# An antibody Fv against the helical face of Profilin-A

Profilin-A is a small actin-binding protein from the slime mold Physarum polycephalum. The site addressed here lies across its N-terminal and C-terminal helices, where hydrophobic side chains are bordered by charged and polar ones. The binder is an antibody Fv.

Target sequence: SWQAYVDDQLVGTGHVIGAAIIGHDGNVWASKNLSLKAGEGAKIVNGFKDSASVLSGGIFVDGQKYLTIKADDKSIYGKKGAGGVVLVKTGQSVLIGHYNETIQPGQATTVVEKLADYLRENGY

Starting design: VH: QVQLVQSGAEVKKPGASVKVSCKAFGYTFTDHSMHWVRQAPGQGLEWVGWISHNDGKTNYAQKFQGRVTMTRDTSISTAYMELSRLRSDDTAVYYCARAAPPYQRLDIWGQGTMVTVSS VL: DIQMTQSPSSVSASVGDRVTIACRASESILKFLNWYQQRPGKAPQLLIYAASYLESGVPSRFSGSGSGTDFTLTINSLQPEDFATYYCQQNLRKPLTFGGGTKLEIK

Predicted structure:
């Protein structure tokens, strides 16, 4: 199930404190310690189509605004203080990881990017 | 009961080819990808490659690229592995193993097919 | 390719002992780590998937732990049928790769 990926391969690694997987329609398939507000899923998905907009305007996750420090058609990274978010698009989904000051940003990006690669390699 | 049944042992000379079959029982063949793994006598397990359940896409370990072909016949629920230009170090037991959710784990293995390459 | 290093390569133990087998990946594999048991002359059998989940029918004396690069299989209170060879295997990325195996022998 999609919840197993969130629980085991994202939050369970200890390198993100909250996570979600959403479809390209913006609907949440699974989440743990992260609750998207109405409309955030759709805006996240659209951000991969318009990286200039999210680079200038930031990205909203769980009601919080993050300063976009990287955005392209596959990955969007946002920062807020010592924490941040990692968003990575696959063929069918977007993976979202949230980290705080206790986690190195590189650890969070590695976990989310590696799971995304796995999903792409298996046709997701 | 879910089961994979492989073809019988083969003895081949160097330079020949071998084609091993793996027939699936007790599950919908097209719902599960198939992996092939070999084990030389007294040695560990070595992944040979994989064939996708949905489109027949394949991926092979680099050392077998150009010598191995994995195919399937969905009408008889059978996967095949053909290894060409055999040499003595291809002597091994060859296993098929299906991938299953969750996590595409190799939950069911065939009984193995011994392929002996001797001059 | 992701290399899997298993240790020890063999261990001698008695019935009732606790045995721990280590597996290290050359890069993070998250929790995409499987453990197999292989008895002489038989196909491998899946014991544990996703680092810590027991496959159906596997006795509870088997357990797995770890994340990232370092993983452990533990067998509590060894039974006669547990004397076999054990393999770890990553399935995060193709090619799938196995550890070199650990042969568990009766002392």
């Amino acid at each position: 199930s999609w919840q197993a990926y969130v629980d085991d391969q994202l939050v369970g690694t200890g390198h993100v404190i909250g996570a979600a997987i959403i479809g390209h329609d913006g609907n949440v398939w699974a989440s743990k310690n992260l609750s998207l507000k109405a409309g955030e899923g759709a805006k996240i998905v659209n951000g991969f189509k318009d990286s200039a907009s999210v680079l200038s305007g930031g990205i909203f996750v769980d009601g919080q605004k993050y300063l976009t420090i990287k955005a392209d058609d596959k990955s969007i990274y946002g920062k807020k203080g010592a924490g941040g978010v990692v968003l990575v698009k696959t063929g069918q989904s977007v993976l979202i990881g949230h980290y705080n000051e206790t986690i190195q940003p590189g650890q969070a990006t590695t976990v989310v990017e590696k799971l995304a690669d796995y999903l792409r390699e298996n046709g997701y | 009961q879910v089961q994979l049944v492989q073809s019988g042992a083969e003895v081949k000379k160097p330079g020949a080819s071998v084609k091993v079959s793996c027939k699936a029982f007790g599950y919908t063949f097209t719902d599960h990808s198939m992996h092939w793994v070999r084990q030389a006598p007294g040695q560990g397990l070595e992944w040979v490659g994989w064939i996708s359940h949905n489109d027949g896409k394949t991926n092979y370990a680099q050392k077998f690229q150009g010598r191995v072909t994995m195919t399937r016949d969905t009408s008889i629920s059978t996967a095949y592995m053909e290894l060409s230009r055999l040499r003595s170090d291809d002597t091994a037991v060859y296993y098929c193993a299906r991938a299953a959710p969750p996590y595409q784990r190799l939950d069911i293995w065939g009984q193995g097919t011994m392929v002996t390459v001797s001059s | 390719d992701i290399q899997m290093t298993q240790s020890p390569s063999s261990v001698s133990a008695s019935v009732g002992d606790r045995v721990t087998i280590a597996c290290r990946a050359s890069e993070s594999i998250l929790k995409f780590l499987n453990w197999y048991q292989q008895r002489p002359g038989k196909a491998p059998q899946l014991l544990i998937y996703a680092a810590s989940y027991l496959e159906s029918g596997v006795p509870s004396r088997f357990s797995g732990s770890g994340s990232g690069t370092d993983f452990t299989l533990t067998i509590n209170s060894l039974q006669p049928e547990d004397f076999a060879t054990y393999y770890c295997q990553q399935n995060l990325r193709k090619p799938l790769t196995f550890g070199g195996g650990t042969k568990l022998e009766i002392k």

All structures and outcomes below come from prediction, with a calculated assessment of the interface deciding each comparison and no experiment behind it. Binder residues carry the prefix H: or L: for the heavy or light chain, and target residues carry none. Numbering is sequential along each chain and follows no antibody scheme. Each round applies one or more replacements to the incumbent, the best design so far, and is judged against it.

In the starting model, H:Y103 of CDR-H3 lies against A4, Y5, D8 and Q9 of the N-terminal helix, and L:Y53 of CDR-L2 also meets D8. CDR-L1 spans the two helices, with L:L30 and L:F32 together covering Q9, V111, K114, L115 and Y118. CDR-L3 follows the C-terminal helix from K114 to E121.

## CDR-L1 across the two helices

Round 1 makes the replacement L:K31N. The original lysine hydrogen-bonds to the backbone of G12, while its own backbone bonds to Q9. The modelled interaction is essentially unchanged, and the starting design remains the incumbent. The asparagine bonds to D8 and Q9, and the Fv settles into a different pose. H:W50 gains contact with N122, and H:H53 with Q92 and G123, but the polar links from L:E27 and L:S28 to K114 and from H:Y103 to A4 are lost. These gains and losses may roughly cancel.

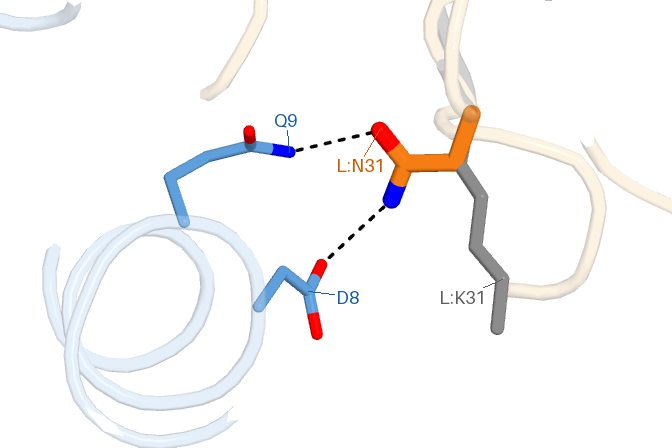
L:K31N near D8 and Q9, with the earlier binder overlaid on the new pose, the old side chain in gray, the new one in orange and target residues in blue. Each close-up shows one of several predicted models, with close polar atoms joined by dashes; only those that persist from model to model count as bonds in the text.

Round 2 tests L:F32H, at a ring that rests against Q9, L115 and Y118. The replacement is computed to be unfavorable and is not kept. Histidine hydrogen-bonds to Q9 and Y118 and still lies against Y118, but it gives up the packing with Q9 and L115. The pose again moves toward heavy-chain contacts near the target's C-terminus, at the cost of the same links to K114 and A4. A nonpolar ring probably suits the patch around L115 better than a smaller, polar one.

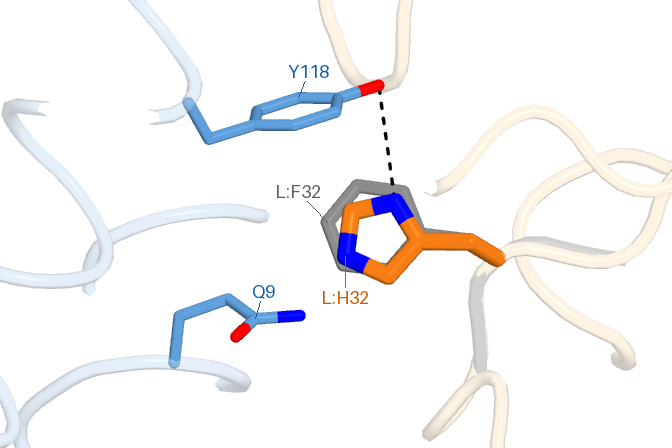
L:F32H with Q9 and Y118, the earlier binder superimposed on the new pose.

## The N-terminal helix around D8

Round 3 introduces H:Y103M. The tyrosine covers A4, Y5, D8 and Q9, and hydrogen-bonds to D8 and the A4 backbone. Predicted affinity stays about level, so the incumbent stands. Methionine keeps the packing against A4, Y5 and Q9 without either hydrogen bond, and a few light-chain contacts rearrange. This suggests that the position depends more on nonpolar coverage of the helix than on the tyrosine hydroxyl.

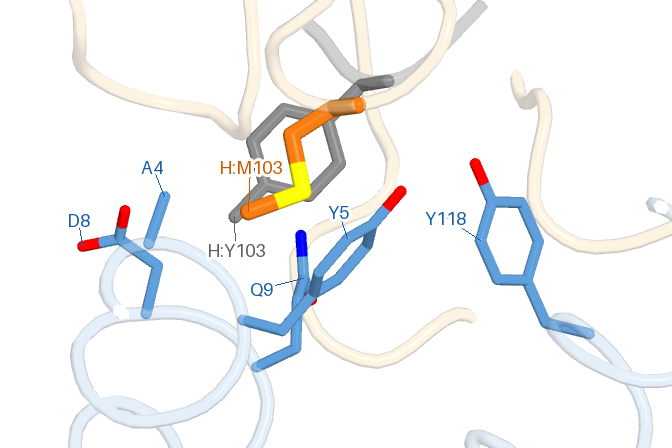
H:Y103M among A4, Y5, D8, Q9 and Y118.

In round 4, L:Y53K replaces the CDR-L2 tyrosine that leans on D8 and hydrogen-bonds to it. The change is expected to enhance affinity, and this design becomes the incumbent. The lysine forms a salt bridge with D8. Pairing that carboxylate with a positive charge apparently outweighs the packing lost elsewhere, between L:L30 and Q9 and between L:L92 and Y118.

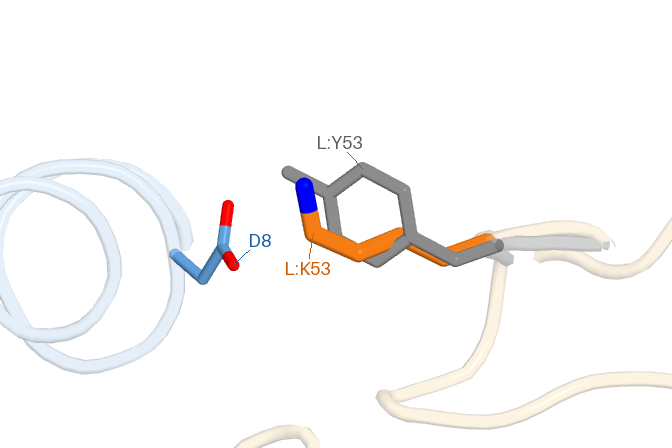
L:Y53K beside D8.

Round 5 examines H:Y103K. In the incumbent, the tyrosine sits against Y5, D8 and Q9 and bonds to D8 and the A4 backbone. The calculation strongly disfavors the replacement, which is dropped. The lysine retains the A4 bond and contact with Y5 and Q9, and adds a salt bridge to D8 and a backbone hydrogen bond to Y118. Across the interface, however, L:K94 loses its backbone bond and packing with E121. One plausible reading is that a charge is costly to desolvate in this packed position, and that D8, already paired with L:K53, offers little in return.

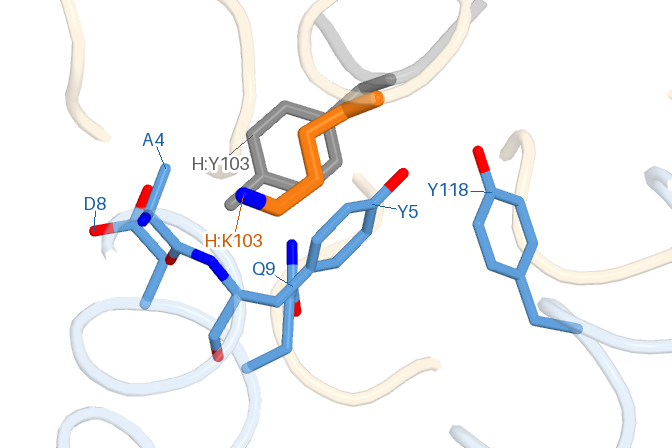
H:Y103K with A4, Y5, D8, Q9 and Y118.

## CDR-H3 and CDR-L3 near the target's C-terminus

Round 6 makes the replacement H:Q104N, at a glutamine that only grazes Y118 and N122. The modelled interaction gets slightly stronger, and the asparagine is carried forward. It hydrogen-bonds to both Y118 and N122. With one methylene fewer, the amide seems to sit at a better distance from these two polar side chains.

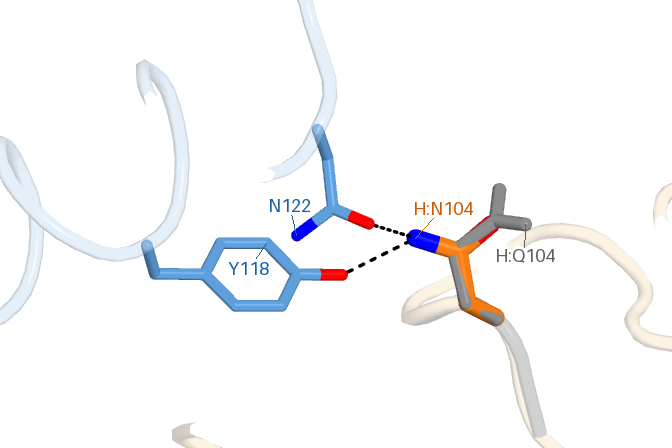
H:Q104N next to Y118 and N122.

Round 7 combines H:A100G/H:N104M. The alanine has no consistent contact with the target, whereas the asparagine bonds to Y118 and N122. The pair is predicted to diminish binding and is set aside. Glycine likewise makes no stable contact, and methionine trades both hydrogen bonds for packing against Y124. L:F32 gains contact with Y5, and L:L92 with Y118. The cost could come from the missing bonds, from a loop made more flexible by glycine, or from both.

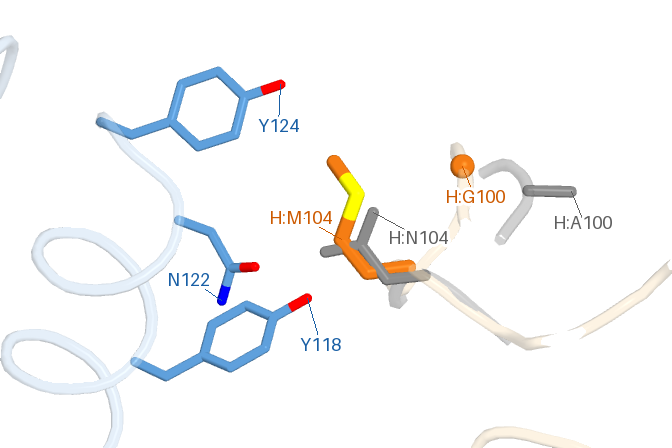
H:A100G/H:N104M with Y118, N122 and Y124.

Round 8 applies H:Y103F/L:K94R. Here the tyrosine covers A4, Y5, D8 and Q9, with hydrogen bonds to A4, D8 and, through its own backbone, Y118. The lysine holds E121 by a salt bridge, packing and a backbone hydrogen bond. Together the replacements are computed to be favorable, and both enter the incumbent. Phenylalanine preserves the ring's packing without the hydrogen bonds. Arginine keeps the lysine's contacts and adds a bond to the E121 backbone, while L:K53 now also rests against D8. A wholly nonpolar ring and a fuller hold on E121 may each help, but the round does not separate them.

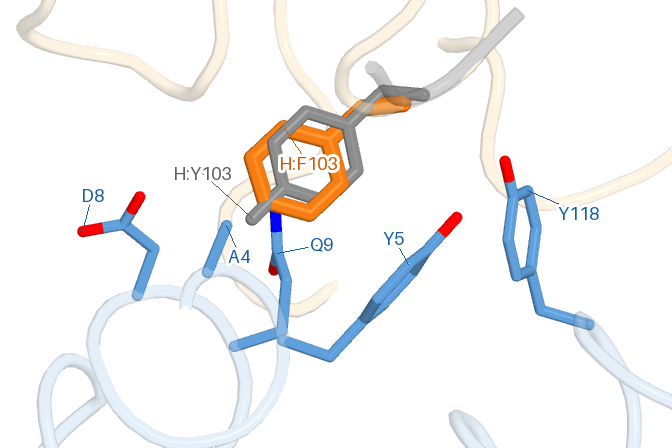
H:Y103F against A4, Y5, D8, Q9 and Y118.

Round 9 tests H:N104L/L:R94N, changing the asparagine bonded to Y118 and N122 and the arginine paired with E121. This combination is expected to reduce affinity, and the incumbent is retained. Leucine touches Y118 and N122 but cannot hydrogen-bond through its side chain. L:N94 keeps its own backbone bond and packing with E121, but lacks the salt bridge and the bond to the E121 backbone. A new backbone bond from H:F103 to Y118 apparently does not offset these polar losses.

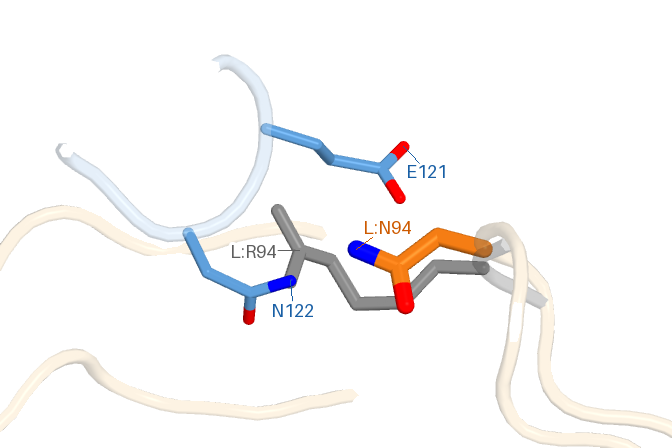
L:R94N near E121 and N122.

## The surface around Y5 and Q9

Round 10 introduces L:A50Q in CDR-L2, where the alanine makes only marginal contact with Q9. The modelled interaction gets much weaker, so alanine stays. The glutamine hydrogen-bonds to Q9, and H:P102 gains contact with Y5. These contacts do not explain the result. Crowding is one possibility, since L:K31, L:F32 and H:F103 already surround Q9.

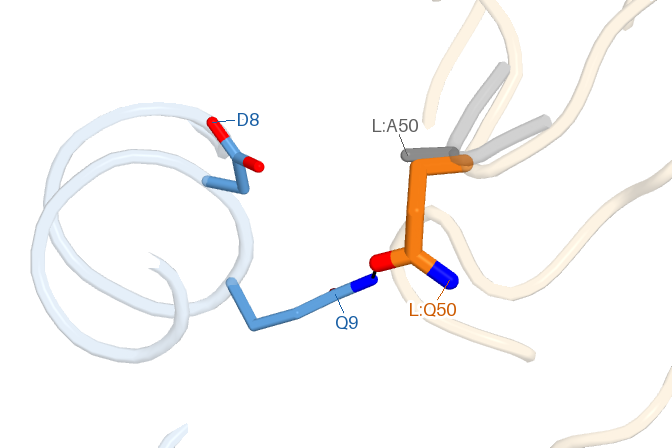
L:A50Q beside D8 and Q9.

In round 11, H:F103V replaces the ring lying across A4, Y5, D8 and Q9. It is computed to be highly unfavorable and is not adopted. Of those residues, valine reaches only Y5, although its backbone bonds to Y118 and L:F32 also picks up Y5. The short, branched side chain probably cannot span the surface that tyrosine, phenylalanine and methionine cover.

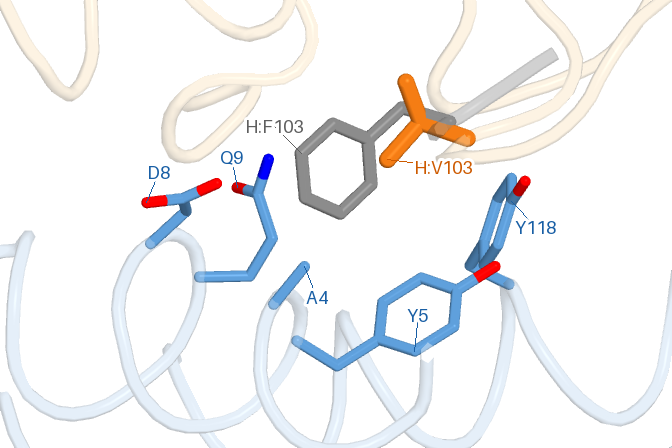
H:F103V with A4, Y5, D8, Q9 and Y118.

## The C-terminal helix from K114 to N122

Round 12 makes L:R94N alone. The arginine lies against E121, forms a salt bridge with it and shares backbone hydrogen bonds with it. The calculation slightly disfavors the change, and arginine remains. Asparagine again keeps only the packing and the bond from its own backbone, so the arginine's additional contacts appear to be a modest asset. Because round 9 shows a larger decline, H:N104L probably carries a cost of its own.

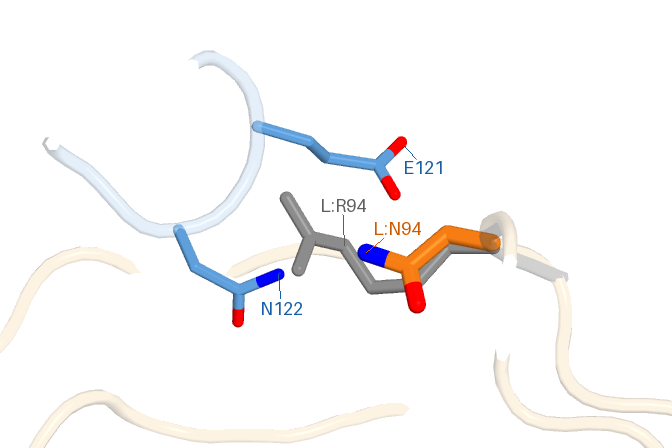
L:R94N shown with E121 and N122.

Round 13 pairs H:F103I/L:L92W. The phenylalanine covers A4, Y5, D8 and Q9, and the leucine lies against K114 and Y118. Binding is predicted to diminish sharply, and neither replacement is kept. The Fv cannot be placed reliably, so no new contacts can be assigned. Isoleucine may share the drawbacks of the similarly branched valine, and tryptophan may be too bulky for the leucine's place, but both ideas are conjecture.

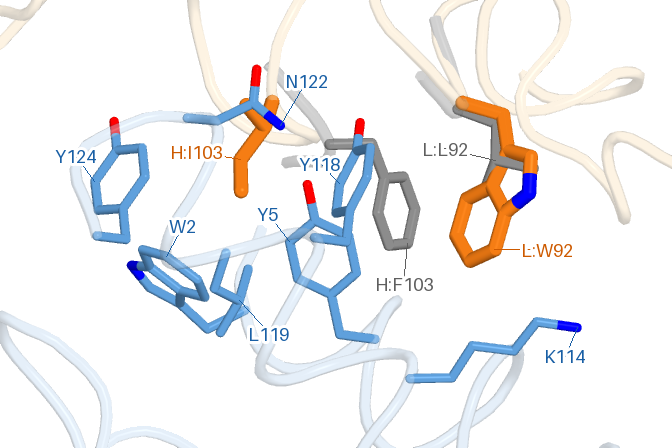
H:F103I/L:L92W with W2, Y5, K114, Y118, L119, N122 and Y124, the earlier binder overlaid on the new pose.

Round 14 applies L:R93I/L:R94K. L:R93 sits near the similarly charged K114, and L:R94 is paired with E121. The calculation finds no appreciable difference, leaving the incumbent in place. Isoleucine only brushes K114 and E121, and the lysine makes little contact with E121 and N122. Relief of charge repulsion at one position may balance the looser hold on E121 at the other.

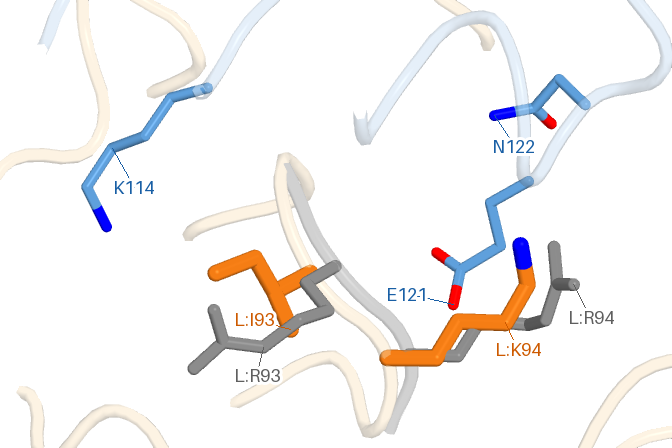
L:R93I/L:R94K alongside K114, E121 and N122.

Round 15 tests H:N104F/L:E27W. The asparagine bonds to Y118 and N122, and the CDR-L1 glutamate forms a salt bridge with K114. The pair is expected to reduce affinity greatly and is discarded. Phenylalanine lies against Y118, L119, N122 and Y124, while tryptophan finds no lasting contact. The Fv shifts, gaining heavy-chain contacts with Q92, N122 and Y124, but L:S28 releases K114 and H:F103 leaves D8. Loss of the salt bridge and added bulk in CDR-H3 could each contribute to the displacement.

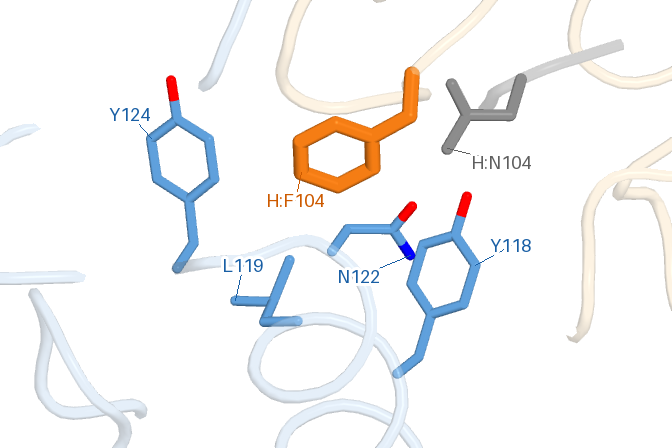
H:N104F among Y118, L119, N122 and Y124.

## The interface as a whole

The best design carries H:Y103F/H:Q104N/L:Y53K/L:K94R, from rounds 4, 6 and 8. Its modelled interaction is much stronger than that of the starting design, and its interface is predicted with confidence.

Final design: VH: QVQLVQSGAEVKKPGASVKVSCKAFGYTFTDHSMHWVRQAPGQGLEWVGWISHNDGKTNYAQKFQGRVTMTRDTSISTAYMELSRLRSDDTAVYYCARAAPPFNRLDIWGQGTMVTVSS VL: DIQMTQSPSSVSASVGDRVTIACRASESILKFLNWYQQRPGKAPQLLIYAASKLESGVPSRFSGSGSGTDFTLTINSLQPEDFATYYCQQNLRRPLTFGGGTKLEIK

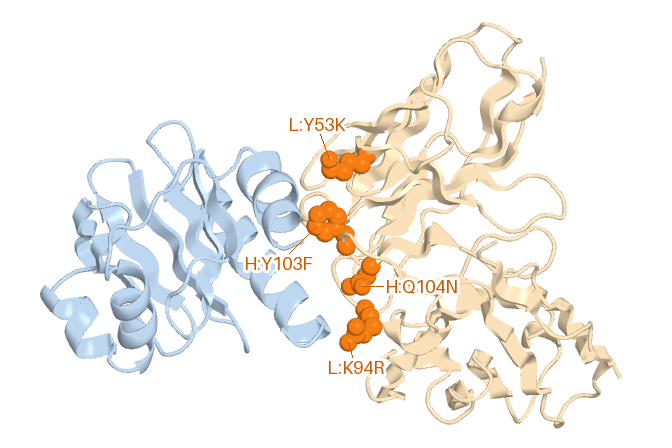
The final complex, with the target in pale blue, the binder in pale orange and the side chains that differ from the start as orange spheres.

The predictions favor a nonpolar center that spans both helices. At H:103 this means an aromatic or long hydrophobic side chain over A4, Y5 and Q9, with phenylalanine in the best design. L:L30, L:F32 and L:L92 complete the center over V111, K114, L115 and Y118, although only L:F32 is tested on its own. Around it, the favored design places complementary charges: L:K53 at D8, L:E27 at K114, and L:R94 at E121, where the computed benefit is modest. At H:104, a short amide that bonds to Y118 and N122 is preferred.

The predictions argue against a charge or a short branched side chain at H:103, a polar ring at L:32, and enlarging L:A50 to glutamine. Hydrophobic residues at H:104 and tryptophan at L:27 or L:92 also appear only in disfavored designs, though always with a second replacement. Added hydrogen bonds alone are a poor guide on this target, and they are most likely to help where the central packing and the pose are preserved.